The target is the HMA domain-containing protein from Actinobaculum, possibly just one domain of it: MAIDFDRTIELKISGMTCAHCVEHVREELTELHNVENVVVTLGKSLSSALIYTPQDIPDEDLINAVAEAGDYKVEEIIR

The starting binder is a 113-residue nanobody (VHH): QVQLQESGGGLVQPGGSLRLSCAASGTDADLDVMGWYRQAPGKERELVASIDEDDLLAYAESVEGRFTISRDNVKNTLYLQMNSLKPEDTAMYYCRDFANSSWGQGTQVTVSS

In silico complex, binder last:
Amino acid sequence: MAIDFDRTIELKISGMTCAHCVEHVREELTELHNVENVVVTLGKSLSSALIYTPQDIPDEDLINAVAEAGDYKVEEIIR
Amino acid sequence: QVQLQESGGGLVQPGGSLRLSCAASGTDADLDVMGWYRQAPGKERELVASIDEDDLLAYAESVEGRFTISRDNVKNTLYLQMNSLKPEDTAMYYCRDFANSSWGQGTQVTVSS
């Protein structure tokens, strides 16, 4: 199965340690307006959330969504 | 620690094809989510294709129908088959392992007559 995307936003996130962290972050980011898909990957030091979206999302909204998922911090936003 | 090595770039005429490879080494790293980015001179780096842990494929609209991402988990290798190449595809192509936040050194693709 394949999807098309207009743009992606990648978040580098600290504080994520387990599968439940992944699910919570995915859920909160997916609730952002017009987000089409989110793929969250646990990393060795920083984890990654790859957001597929037709429109840009303000940094503040991305940071707030991650903070709502738990005690995690956005360290970098890569467009 | 994962090390990524891209290969397969080159000079090709418009309409031609290339197959890029990205070999992962240095560990039995988790290569669940991988992608190919490209960066043309003077432009921002952009994702052109990705593959997740369930083999869900995603493509930028600019390459959809022309590029195919695939993965060989036995060989720990990511591929990008590029068909119907155009001058605007000219760029340095990078493999990315999202779990490691690492980039390869890139392989140059140049499409020119």

The site is mostly made of strands. The nanobody's CDR2 pairs backbone to backbone with the target's N-terminal stretch, Met1 to Phe5, and binder side chains cover a largely hydrophobic surface that includes target Ile3, Phe5, Val39, Leu50 and Tyr52. CDR3 reaches a charged pair, target Glu10 and Lys12. Numbering runs sequentially along each chain and follows no antibody scheme.

All structures and binding changes here come from a computer model, and none is measured in the lab. Each trial edits the template, meaning the best design so far.

Trial 1 is D52Y+Y59W+F98L. Binder Asp52 rests on target Val39, while binder Tyr59 touches target Ala2 and pairs with the backbone of Ile3 and Phe5. Binder Phe98 lies against target Glu10 and Leu50, with a backbone hydrogen bond to Lys12. The set is predicted to diminish binding sharply. The model cannot place the variant reliably, so there are no new contacts to show which edit is responsible.

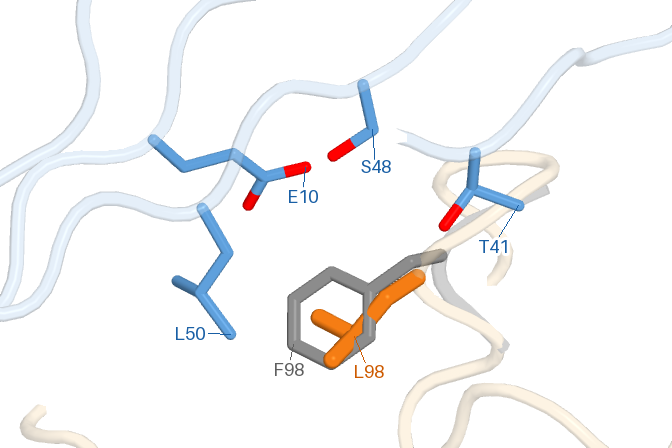
F98L, overlaid on the template's pose near target Glu10, Thr41, Ser48 and Leu50, with the old side chain gray, the new one orange and target residues blue. In every panel, a dashed line is a polar contact in that particular model; only those that persist from model to model count as bonds in the text.

Trial 2, S50Q+L56F+R96L, changes a serine hydrogen-bonded to target Tyr52, a leucine on target Met1, and an arginine that forms a salt bridge with target Glu10 near Lys12. This is expected to hurt badly. No dependable pose emerges. Disrupting the polar pairings is a plausible cause, though the edits cannot be separated.

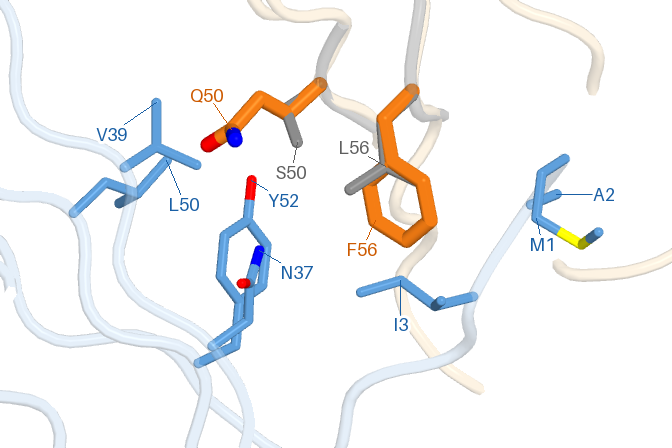
L56F and S50Q, overlaid on the template's pose near target Met1, Ile3, Val39 and Tyr52.

In trial 3, A58F+Y59I, the outgoing alanine touches target Ile3, Phe5 and Tyr52, and the outgoing tyrosine runs along the target's N-terminal strand. By the model, the variant is far less likely to bind. Its position on the target is uncertain, so contacts offer no explanation.

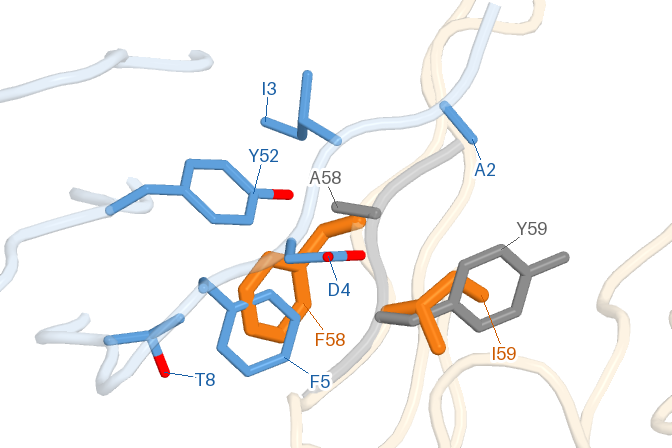
A58F+Y59I, overlaid on the template's pose beside target Ala2 to Phe5, Thr8 and Tyr52.

Trial 4 is D52H+A58F+S101D. Beforehand, the aspartate touches target Val39, the alanine faces target Ile3, Phe5 and Tyr52, and the serine hydrogen-bonds to target Lys12. The combination is predicted to boost binding and becomes the template.

Binder Phe58 keeps the alanine's partners and also reaches target Asn37 and Val39. Binder His52 stays on target Val39 and adds a hydrogen bond to target Tyr52, while binder Asp101 forms a salt bridge with target Lys12. Elsewhere, binder Leu47 gains target Tyr52, and binder Phe98 lets go of target Glu10 and Lys12. Fuller hydrophobic coverage and better polar pairing could both contribute. A58F appears in this trial and the previous one, so the accompanying edits evidently matter.

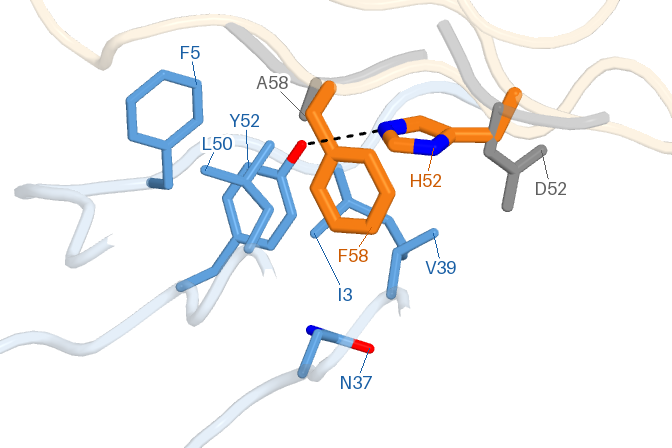
A58F and D52H among target Ile3, Phe5, Asn37, Val39, Leu50 and Tyr52.

Trial 5 applies D28Y+L57F+F58L. Binder Asp28 has a salt bridge to target Lys44, binder Leu57 touches target Ala2 and pairs with the Ile3 backbone, and binder Phe58 covers the hydrophobic patch. The edits are predicted to be very harmful. The model settles on no clear arrangement; losing the charge pair, the aromatic ring or both may be why.

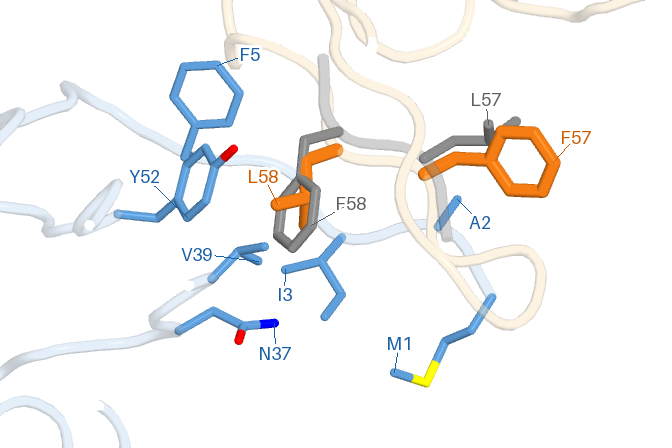
F58L and L57F with target Met1 to Ile3, Phe5, Asn37, Val39 and Tyr52.

Trial 6 is L57R alone, replacing the leucine that lies on target Ala2 and bonds to the Ile3 backbone. Predicted binding is about the same, and the template stays. The arginine loses the Ala2 contact but keeps the backbone bond, suggesting that the main chain does most of the work here.

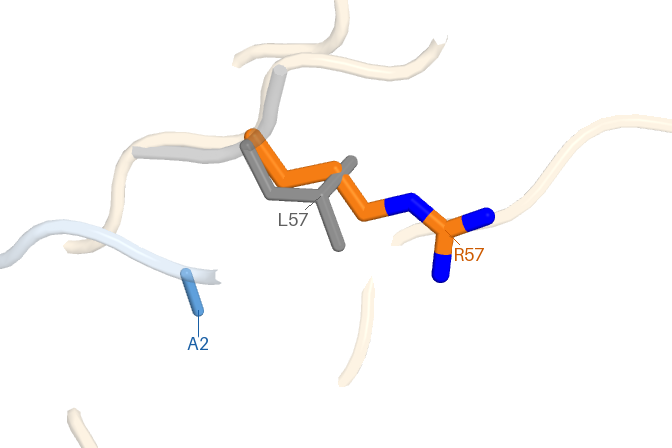
L57R beside target Ala2.

Trial 7, D30S+L57R, replaces that same leucine along with a CDR1 aspartate that has no lasting contact with the target. The pair is predicted to be harmless but brings no gain, so it is not kept. Binder Ser30 also stays out of contact, and binder Arg57 pairs with the backbone of target Met1 and Ile3. Binder Phe98 loses its contact with target Thr41 at no apparent net cost.

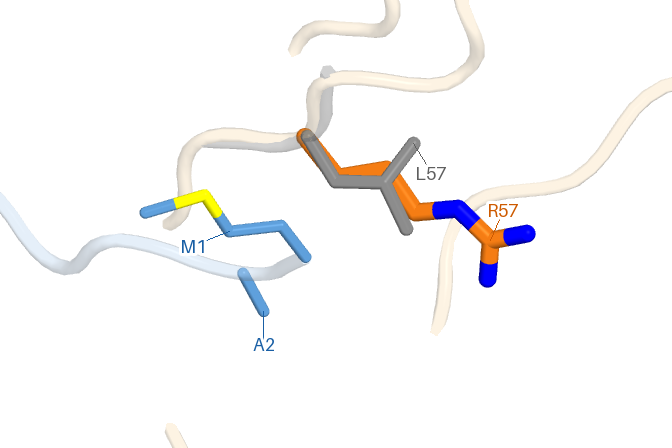
L57R beside target Met1 and Ala2.

Trial 8 is Y59I+F98W. The tyrosine touches target Ala2 and pairs with Ile3 and Phe5, and the phenylalanine now sits on target Thr41 and Leu50. These edits are expected to help, and both enter the template.

Binder Ile59 preserves the tyrosine's contacts. Binder Trp98 lies on target Ser48 and Leu50 and hydrogen-bonds to Glu10, and binder Leu47 picks up target Thr8. A beta-branched residue may steady the paired strand, and tryptophan offers a broader ring with a hydrogen-bond donor, but neither edit is isolated. The template now contains both edits from trial 3, so a pair that fares poorly in one background can be acceptable in another.

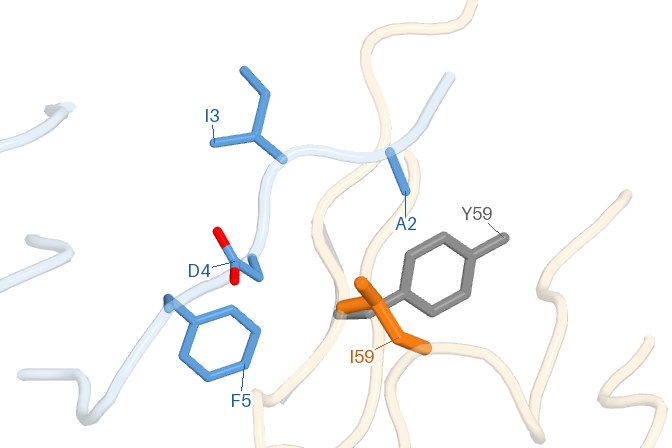
Y59I alongside target Ala2, Ile3, Asp4 and Phe5.

Trial 9, F58N, replaces the ring that contacts target Ile3, Phe5, Asn37 and Tyr52. Predicted binding falls steeply. No trustworthy pose remains, probably because a small polar amide is a poor substitute for a ring among mostly hydrophobic neighbours.

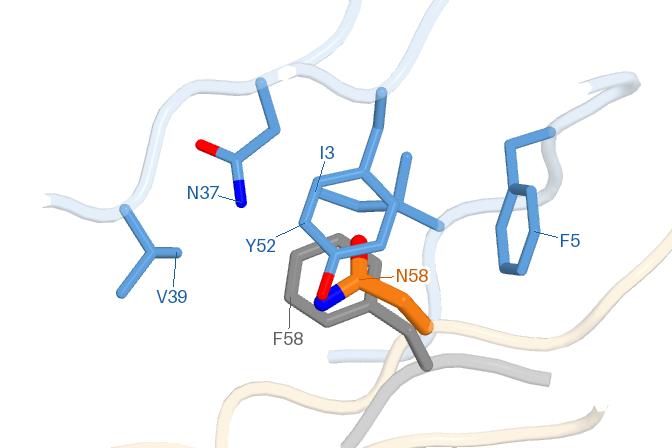
F58N facing target Ile3, Phe5, Asn37, Val39 and Tyr52.

Trial 10 makes F58P, taking the same ring off the same patch. The model rates this variant much less likely to bind and cannot dock it with confidence. Proline lacks both the ring's reach and a backbone NH, so it may also distort the strand that pairs with the target.

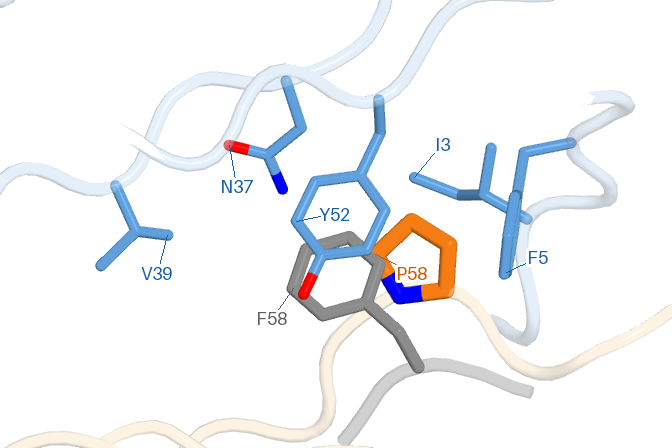
F58P facing target Ile3, Phe5, Asn37, Val39 and Tyr52.

Trial 11 is F58M+I59Y+W98F. It changes that ring, the isoleucine on the target's N-terminal strand, and the tryptophan at target Glu10, Ser48 and Leu50. A large loss of binding is predicted. Binder Met58 touches target Ile3, Phe5 and Tyr52 but misses Asn37. Binder Tyr59 keeps the strand pairing, and binder Phe98 returns to target Thr41 and Leu50 without the Glu10 bond. A flexible methionine may fit less well than a flat ring, but this trial also undoes trial 8, so methionine cannot take all the blame.

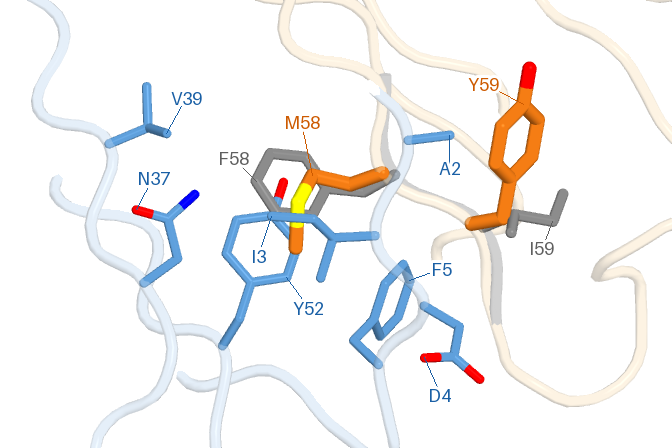
F58M and I59Y with target Ala2 to Phe5, Asn37, Val39 and Tyr52.

Trial 12, V33L+F58L, alters the valine against target Thr41 and the phenylalanine on the hydrophobic patch. It is expected to hurt severely, and the binding pose is unresolved. This is consistent with leucine failing to replace the ring, although crowding at binder position 33 could contribute.

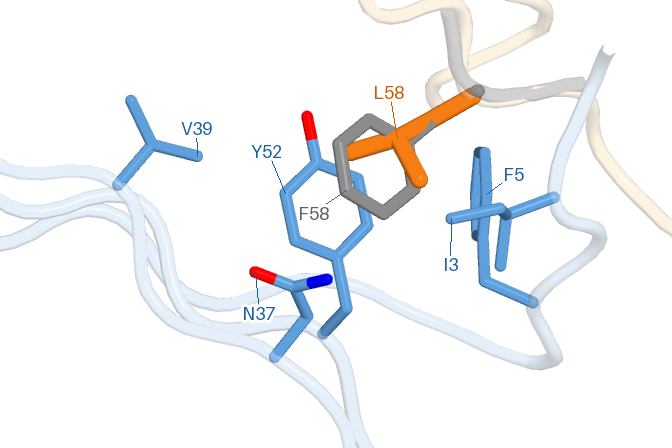
F58L among target Ile3, Phe5, Asn37, Val39 and Tyr52.

Trial 13 is V33A, a lone edit to the valine on target Thr41. It is predicted to be helpful and is carried forward. The alanine still touches Thr41, while binder Asp28 stops resting against target Lys44. These contacts do not explain the gain; perhaps the smaller side chain lets the surrounding surfaces settle together more easily.

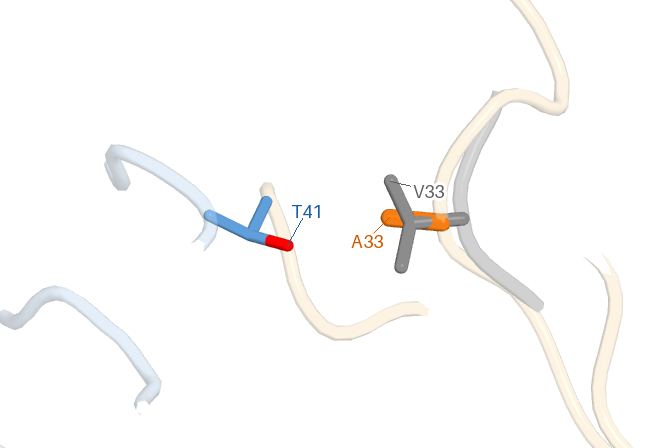
V33A next to target Thr41.

Trial 14 is L57Y+I59L. Both old residues touch target Ala2 and pair with the target's backbone, and the isoleucine now also touches target Asp4. The edits are predicted to diminish binding. The backbone bonds survive and binder Tyr57 keeps target Ala2, but binder Leu59 loses target Asp4. That loss, or the loss of beta branching, may be responsible, though the tyrosine cannot be ruled out.

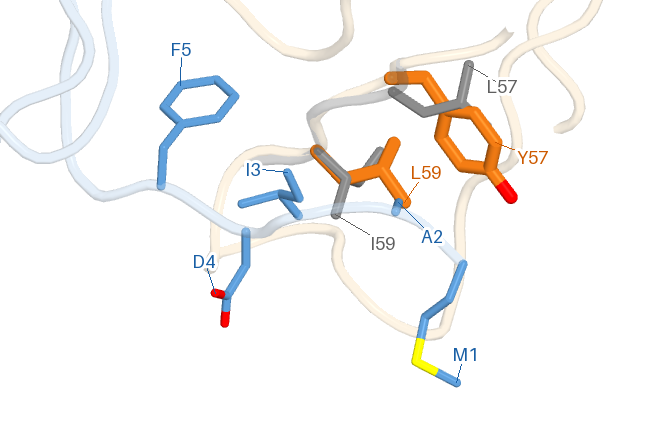
I59L and L57Y along target Met1 to Phe5.

Trial 15, A33G+I59V+D101Y, replaces the alanine on target Thr41, the isoleucine on target Ala2 and Asp4, and the aspartate paired with target Lys12. The variant is less likely to bind, by the model. Binder Val59 keeps the isoleucine's contacts, but binder Gly33 has no stable partner, and binder Tyr101 only leans on the lysine. The missing methyl contact and salt bridge are therefore the likelier causes.

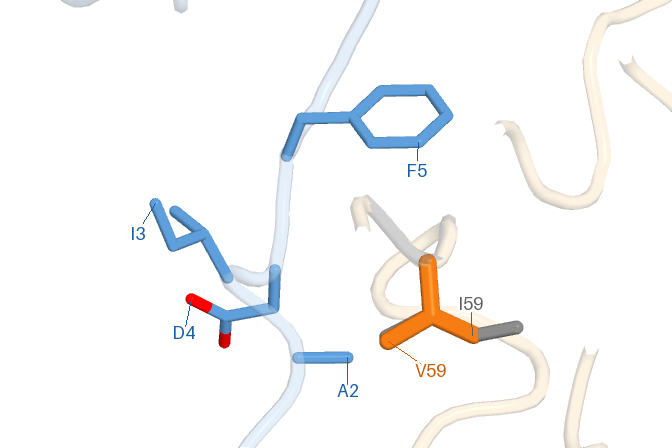
I59V alongside target Ala2, Ile3, Asp4 and Phe5.

Trial 16 is L57I+I59Y, changing the leucine and isoleucine that run along target Ala2 to Phe5. This is expected to hurt, and the template stays. Strand pairing persists and binder Asp28 regains target Lys44, but binder Tyr59 lacks the contact with target Asp4. As in trial 14, this points toward isoleucine at binder position 59 without isolating it.

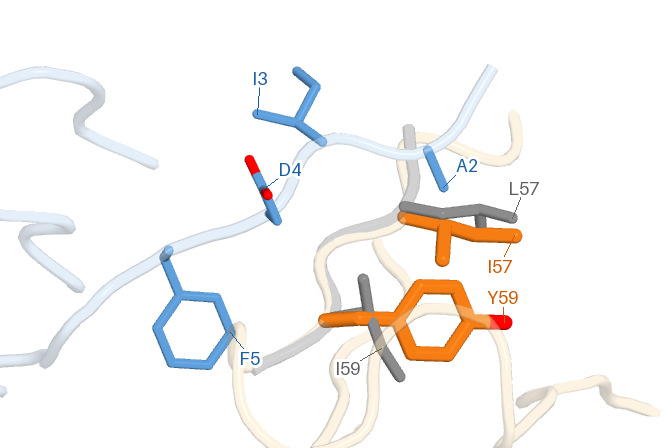
I59Y and L57I alongside target Ala2, Ile3, Asp4 and Phe5.

The best design overall comes from trial 13. It carries V33A+D52H+A58F+Y59I+F98W+S101D and is predicted to be far more likely to bind than the start: QVQLQESGGGLVQPGGSLRLSCAASGTDADLDAMGWYRQAPGKERELVASIHEDDLLFIAESVEGRFTISRDNVKNTLYLQMNSLKPEDTAMYYCRDWANDSWGQGTQVTVSS

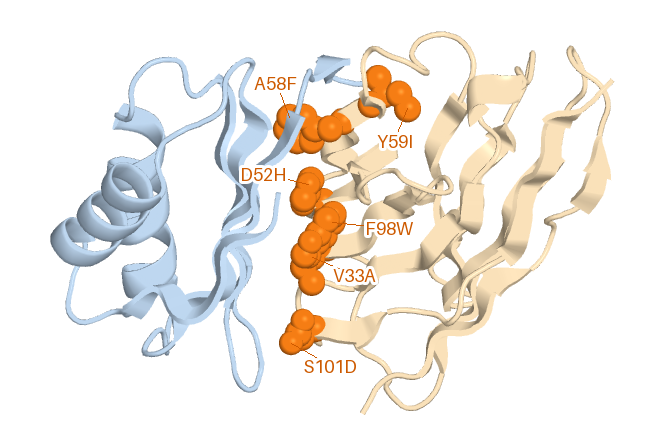
The final complex, with the target pale blue, the binder pale orange and side chains that differ from the start as orange spheres.

For this target, the predictions favor a binder whose residues 57 to 61 pair with the backbone of target Ile3 and Phe5, with phenylalanine at binder position 58 covering the patch around target Ile3, Phe5, Val39 and Tyr52. Binder position 57 accepts leucine or arginine, and binder position 33 does better with alanine than valine against target Thr41.

Other preferences rest on combined edits and are less certain. On the binder, they are Ile59 along the paired strand, His52 hydrogen-bonding to target Tyr52, Trp98 over target Ser48 and Leu50, and Asp101 opposite target Lys12. Binder Ser50 and Arg96, which pair with target Tyr52 and Glu10, also look worth keeping.

The clearest thing to avoid is removing the binder's Phe58 ring. Asparagine and proline are each predicted to be very harmful alone, as are all the tested combinations with leucine or methionine there. The predictions also lean against trading the CDR3 salt bridges for uncharged side chains, or trimming binder position 33 all the way to glycine.